# Edits to a minibinder against a bacterial DUF2267 protein

The target is a bacterial DUF2267 domain-containing protein, and the sequence used here may represent a single domain of it.

Target sequence: MSAQGLEGLERTVQLTHIWINDLDRRLKWNDKPRSYRLLKAVLHALRDSLKINEAADLGAQLPGLLRGAYYEQWRPAATPVKERSIEQFLNRVNESFKRDPLANPPMAVMAVFQLLSKKISEGEIEDVRRCLPAQIRNAWPENATTPSNIRH

The starting binder is a helical minibinder of 70 residues: SARRRRRAVRRALARLRRALAGEGGEFALYAALLDVLINNDIKSPQESLDWFKENSPEVYEAVMEYIRSQ

Predicted structure:
């Protein structure tokens, strides 16, 4: 592996830890593996709720290691899933937490949405939100993004 | 829990070894690697090699063979 390839890998490892640490801090879980599991579950639910091209565009915004996790087990031909209500979205996330249930699934998902809004370009976030069913889009914390835009 | 973490790590190491042998492509490799790194708080590629050498010699050997074949 070339020195440039190794430095690129080191950067994506560092970025991925930064994302997971940020999420863990928002959740106040002090449990990075659990926070990572939530991040992956929500990203999979988003990926499966988006049109193929938008799922690919979202994936392109992720650090390389996290992008690998994002694409794991993806079935593009089945994307978007037919049942895209917020209830079904939360059910898909909860599948990763059957043995240690989320105390507040909507709040956990909102923390991931806030993370994504901070880490991903505003244009890509709007594109993703626009492709989601209204019920899911309305649960994405628009006010957190909107106040930042107003201040600038 | 510690037991859940150890099981997750064991499964991720098995997936990583298969991915290094060519199964599942680059995404499977990165996903398995990330699972190992996060569950063990490994923050660099060099630290990961040290960890593999100490904790899973089979994966370490697979990683070194993968590197040589590149």
């Amino acid at each position: 592996m070339s020195a440039q390839g190794l430095e690129g890998l080191e950067r994506t490892v560092q970025l991925t830890h930064i994302w997971i640490n940020d999420l863990d801090r928002r959740l106040k879980w002090n449990d990075k593996p659990r926070s990572y599991r939530l991040l992956k579950a929500v990203l999979h639910a988003l990926r499966d709720s988006l049109k193929i091209n938008e799922a690919a565009d979202l994936g392109a915004q992720l650090p390389g290691l996290l992008r690998g996790a994002y694409y794991e087990q993806w079935r593009p031909a089945a994307t978007p899933v037919k049942e895209r209500s917020i209830e079904q979205f939360l059910n898909r996330v909860n599948e990763s937490f059957k043995r240690d249930p989320l105390a507040n699934p909507p709040m956990a998902v909102m923390a991931v949405f806030q993370l994504l809004s901070k880490k991903i370009s505003e244009g890509e976030i709007e594109d993703v939100r626009r492709c989601l069913p209204a019920q899911i889009r309305n649960a994405w914390p628009e006010n957190a993004t909107t106040p930042s835009n107003i201040r600038h | 829990s510690a037991r859940r973490r150890r099981r997750a790590v064991r499964r991720a190491l098995a997936r990583l070894r298969r991915a290094l042998a060519g199964e599942g492509g680059e995404f499977a490799l990165y996903a398995a690697l990330l699972d190992v790194l996060i569950n063990n708080d490994i923050k660099s590629p060099q630290e990961s090699l040290d960890w593999f050498k100490e904790n899973s010699p089979e994966v370490y050997e697979a990683v070194m063979e993968y590197i040589r074949s590149q």

The site is mostly helical. It includes the target's N-terminal stretch from M1 to I20, a segment from K32 to K40, and another from G64 to E72. The binder meets it mainly through helix 2, the following loop and the start of helix 3. All structures and outcomes here are computed predictions, unverified by measurement.

## Design 1: F27P

F27P appears to improve predicted binding. In binder helix 2, F27 lies against target G68 and Y71, whereas proline reaches only Y71. Binder I38 gains contact with target P33, and binder D35 loses its salt bridge to target K40. Proline may suit the start of this helix, but the contacts alone do not explain the gain. The edit is carried forward.

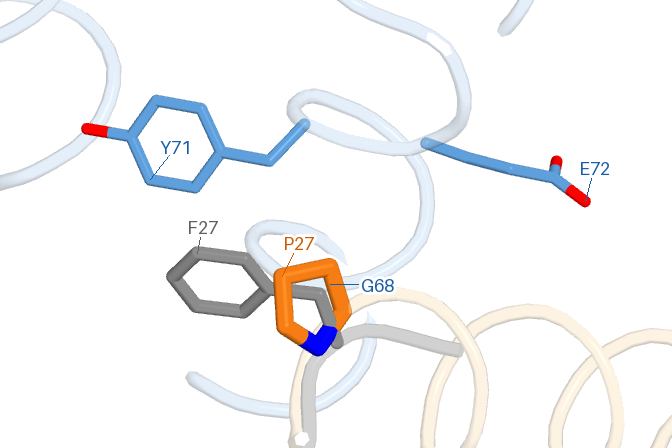
F27P beside target G68, Y71 and E72, with the old side chain gray, the new one orange and target residues blue. Each close-up shows one of several predicted models, with close polar atoms joined by dashes; the text goes by what most predictions agree on, which may be fewer bonds.

## Design 2: R15N+N39M

Predicted binding under R15N+N39M is roughly preserved. In helix 1, binder R15 gives up its salt bridge to target E72. In helix 2, methionine rests on target P33, which asparagine only grazes, and the bridge from binder D35 to target K40 returns. Gains and losses may cancel, and neither edit is kept.

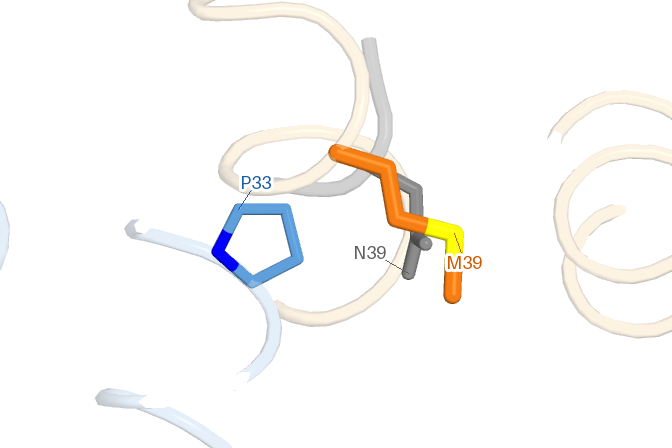
N39M beside target P33.

## Design 3: L34N+S44Q+P45D

In brief, the prediction for L34N+S44Q+P45D is far worse, and no reliable complex emerges. Before the edits, binder L34 in helix 2 sits among target T16, Y36, L65 and L66. Binder P45 in helix 3 meets target L6, L9 and E10, while loop residue S44 skims target V13. Polar replacements probably suit these largely hydrophobic patches poorly, though no single edit can be blamed.

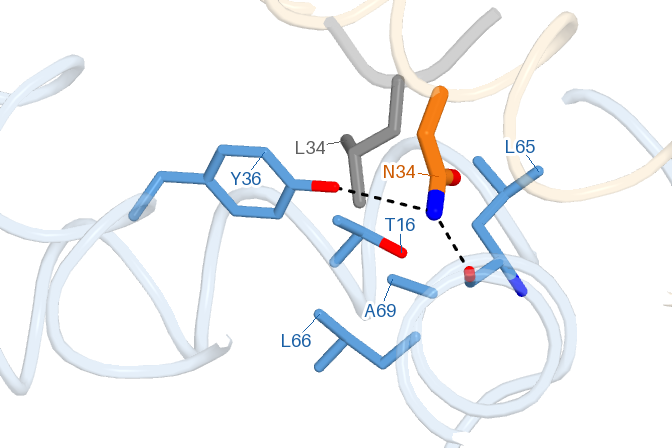
L34N among target T16, Y36, L65, L66 and A69.

## Design 4: R5M+P27V+D35I

Compared with the best design so far, the binder carrying R5M+P27V+D35I shows a large loss of predicted affinity. It cannot be placed on the target with confidence. Beforehand, binder R5 has no lasting contact, P27 touches target Y71, and D35 lightly brushes target Y36 and K40. These modest contacts do not explain the loss, although β-branched valine and isoleucine may destabilize helix 2.

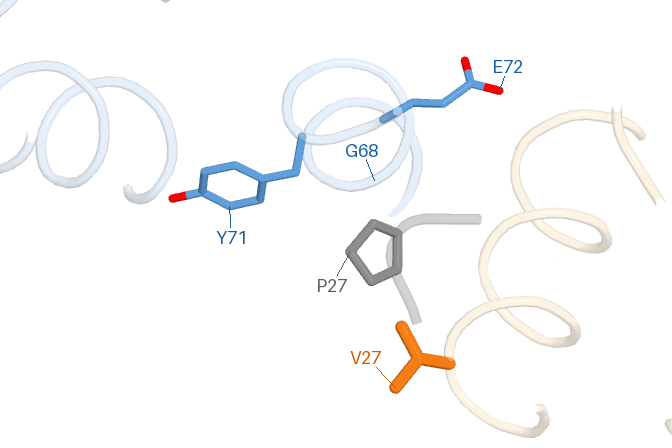
P27V, laid onto the earlier design's pose, near target G68, Y71 and E72.

## Design 5: Y30M+K43A

The Y30M+K43A variant is predicted to bind far worse. In helix 2, binder Y30 covers target G64, L65 and G68, and methionine misses G64. In the binder loop, alanine retains the contact that K43 makes with target H17. So small a change in contacts hardly accounts for the drop, and the two edits cannot be separated.

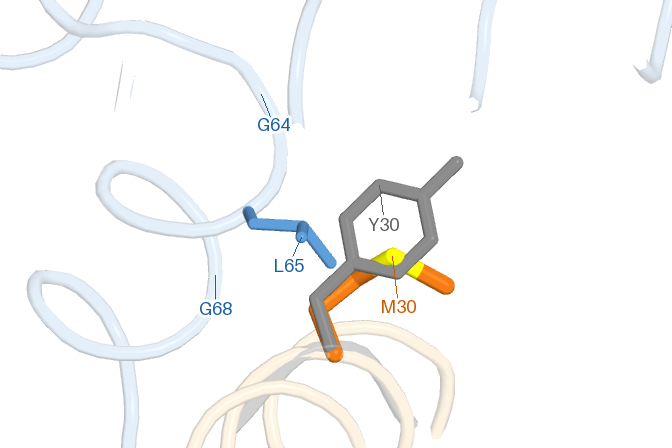
Y30M beside target G64, L65 and G68.

## Design 6: Y30F

Y30F appears to impair modelled binding. Without its hydroxyl, the ring still touches target L65 and G68 but leaves G64, and binder R15 loses its salt bridge to target E72. Reduced coverage around target G64 may be the cost. F27P remains the only retained edit.

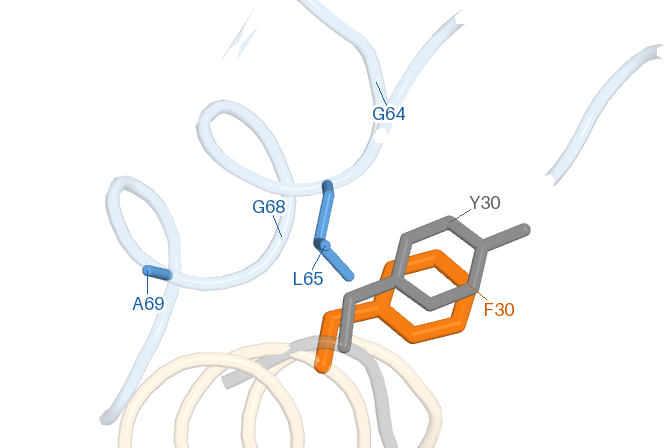
Y30F beside target G64, L65, G68 and A69.

## Design 7: Y30F+N39F+P45L

Predicted binding under Y30F+N39F+P45L is improved. Binder L45 keeps proline's contacts with target L6, L9 and E10 and adds a backbone hydrogen bond to E10, plausibly through the amide hydrogen that proline lacks. Binder F39 rests on target P33, and F30 now meets target L9, G64 and L65.

Helix 4 also engages, with M64 against target M1 and I67 against target L6 and L9. Binder P27 leaves target Y71, and binder D41 loses its salt bridge to target K32. Since Y30F alone is unfavorable, the gain probably depends on one or both accompanying edits. All three are carried forward.

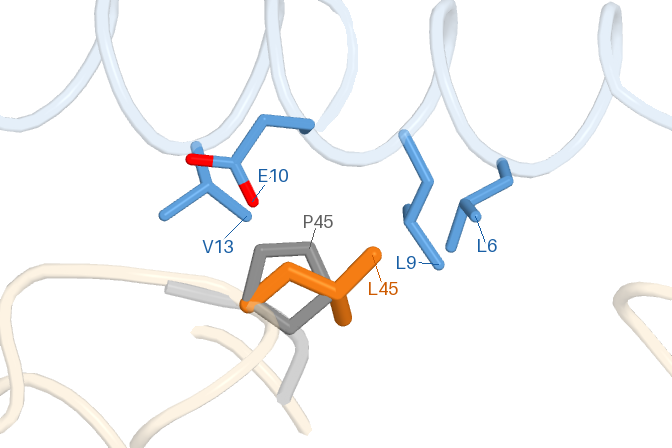
P45L beside target L6, L9, E10 and V13.

## Design 8: F30M+S56D

In a word, the prediction for F30M+S56D is better. Methionine touches target L9, G64 and L65, as phenylalanine does, and binder loop position 56 has no stable target contact before or after. A flexible side chain may fit this patch more closely in the present background, but the contacts neither explain the gain nor assign it. Both edits are kept.

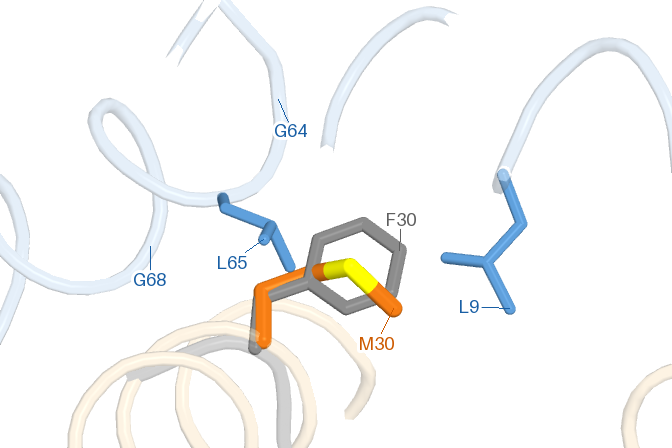
F30M beside target L9, G64, L65 and G68.

## Design 9: A31V

Relative to the best design so far, the binder carrying A31V shows a large loss of computed affinity. In helix 2, alanine lies against target G68 and E72, whereas valine meets A69 and E72. Binder M30 loses target L9, and binder D35 loses its salt bridge to target K40. The helices probably approach too closely here to admit a branched side chain without shifting.

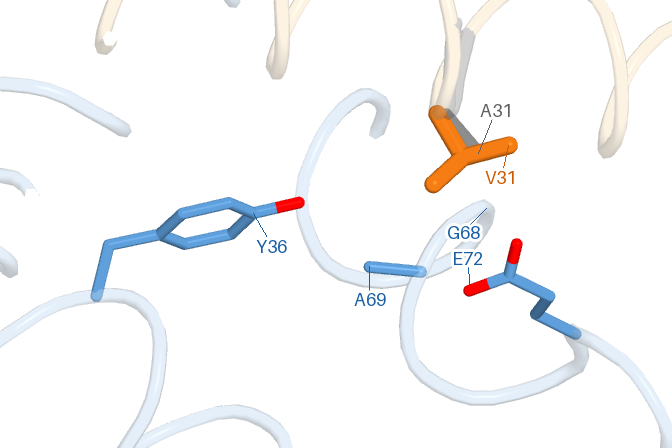
A31V beside target Y36, G68, A69 and E72.

## Design 10: M30G+L34D+R68A

The M30G+L34D+R68A variant is expected to bind far worse, and its position on the target is unresolved. Glycine removes the side chain covering target L9, G64 and L65, and aspartate brings charge to the hydrophobic pocket that binder L34 fills. In helix 4, R68A shortens a side chain touching target M1. Any of these may contribute.

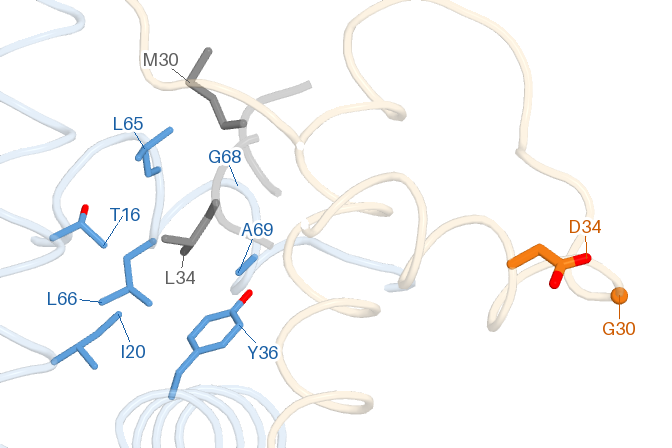
L34D and M30G, laid onto the earlier design's pose, near target T16, I20, Y36, L65 and L66.

## Design 11: P27T+I38L+S44V

P27T+I38L+S44V appears to impair predicted binding severely, leaving no dependable bound structure. Binder P27 and S44 are marginal contacts beforehand, while I38 in helix 2 nestles among target I20, P33 and Y36. That niche may require the shape of isoleucine, although the other edits could instead disturb the binder's backbone.

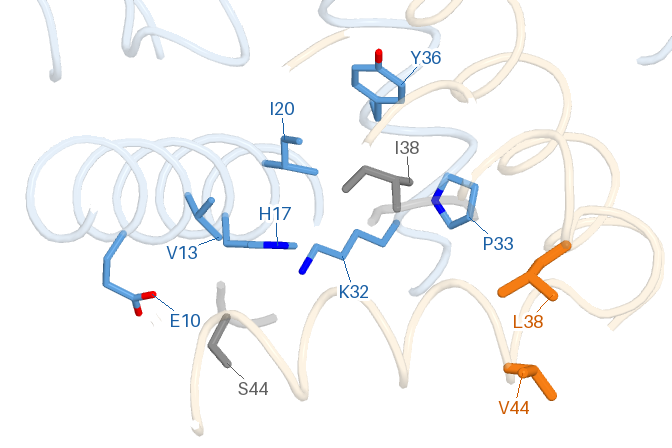
I38L and S44V, laid onto the earlier design's pose, near target E10, V13, I20, P33 and Y36.

## Design 12: L45V

Modelled binding under L45V is impaired. Valine preserves the contacts with target L6, L9 and E10, including the backbone hydrogen bond, but binder M30 parts from target L9 and G64. The shorter side chain may seat the binder differently, at the expense of neighboring packing.

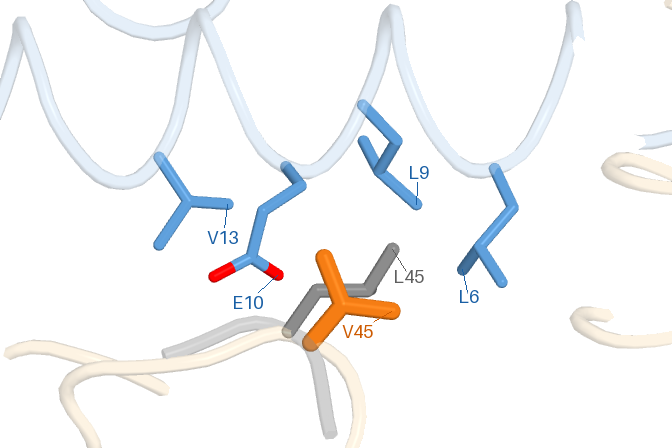
L45V beside target L6, L9, E10 and V13.

## Design 13: M30H+L45P

In short, the prediction for M30H+L45P is far worse. Histidine forms a hydrogen bond to the backbone of target G64 and touches L65 and G68, while proline forfeits the backbone hydrogen bond to target E10. Neither reaches target L9. The new polar contact apparently cannot offset these combined losses.

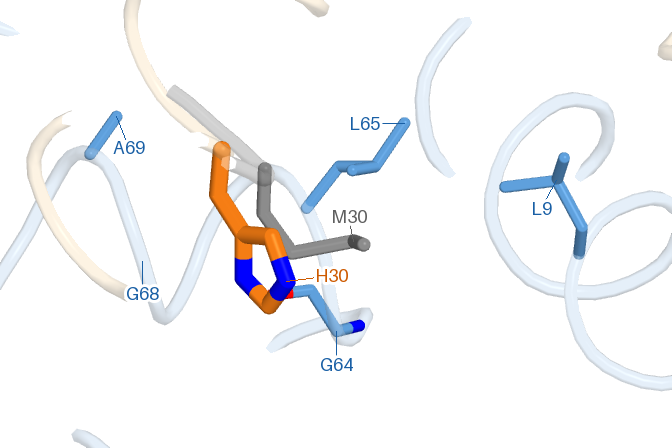
M30H beside target L9, G64, L65, G68 and A69.

## Design 14: L34Q

Against the best design so far, the binder carrying L34Q shows a large drop in predicted affinity, with no credible placement on the target. This edit isolates the leucine enclosed by target T16, Y36, L65 and L66. Glutamine is similar in size, so the likely penalty is burial of a polar amide in a mostly nonpolar pocket.

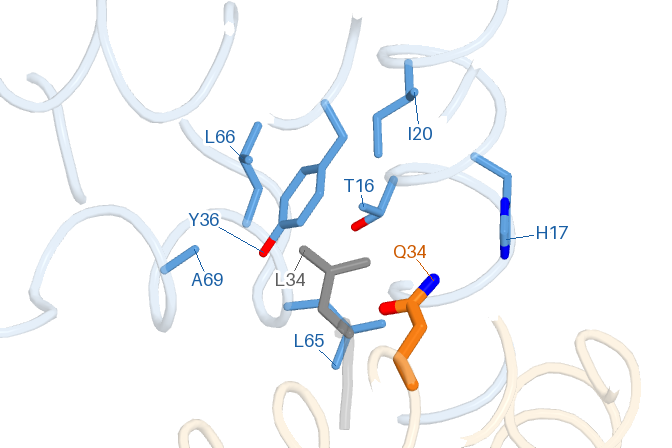
L34Q, laid onto the earlier design's pose, near target T16, Y36, L65 and L66.

## Design 15: M30L+L45M+I67S

The M30L+L45M+I67S variant is predicted to bind worse. Binder L30 trades target L9 and G64 for G68. Binder M45 keeps the backbone hydrogen bond but trades target L6 for V13. In helix 4, serine loses most of isoleucine's contact with target M1, L6 and L9. Together, the edits probably weaken hydrophobic coverage of the target's N-terminal helix.

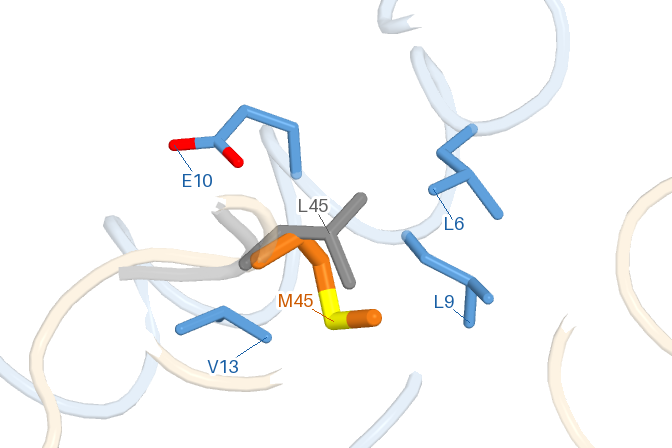
L45M beside target L6, L9, E10 and V13.

## Design 16: D35W

D35W appears to impair computed binding greatly. In helix 2, aspartate forms a hydrogen bond to target Y36 and a salt bridge to K40, despite lying near the like-charged target E72. Tryptophan merely leans on Y36, and binder M30 loses target L9 and G64. Because design 1 improves without that salt bridge, the bulk of the ring may matter as well as the lost charge. The edit is discarded.

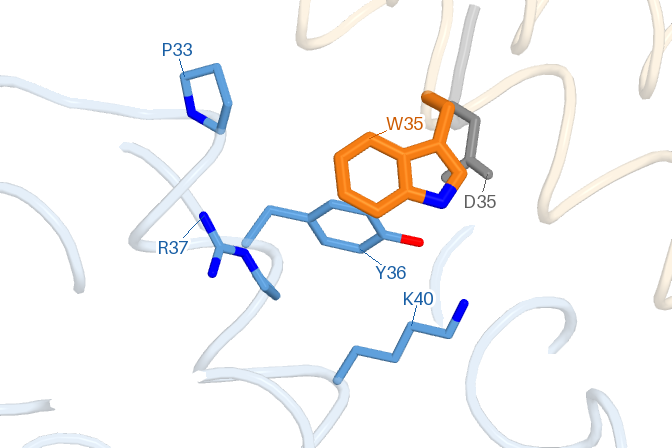
D35W beside target P33, Y36, R37 and K40.

## The best design and what the target favors

Design 8 is the best overall. It carries F27P+Y30M+N39F+P45L+S56D and is predicted to bind far better than the starting binder, with a confidently modelled interface.

Final sequence: SARRRRRAVRRALARLRRALAGEGGEPALMAALLDVLIFNDIKSLQESLDWFKENDPEVYEAVMEYIRSQ

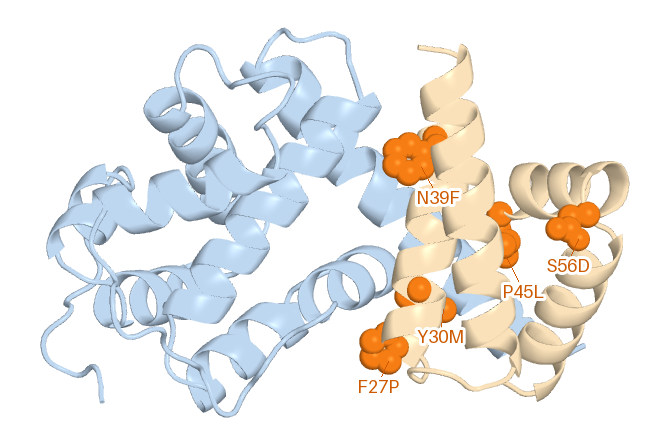
The final complex, with the target pale blue, the binder pale orange and side chains that differ from the start as orange spheres.

The predictions favor a hydrophobic face on binder helix 2, centered on leucine at 34 in the pocket of target T16, Y36, L65 and L66. Around it, they favor a small alanine at 31 and a compact, polar aspartate at 35 facing target Y36 and K40. Position 30 depends on its background and does best as a nonpolar side chain spanning target L9, G64 and L65. Proline is preferred to phenylalanine at 27. Isoleucine at 38 and phenylalanine at 39 cover target P33, though their support comes only from combined edits.

Beyond helix 2, the predictions favor covering target L6 and L9 with leucine at binder position 45, whose backbone also bonds to target E10, and probably with a hydrophobic side chain at 67. They disfavor polar or charged residues at 34, added bulk at 31 or 35, and shortening leucine to valine at 45.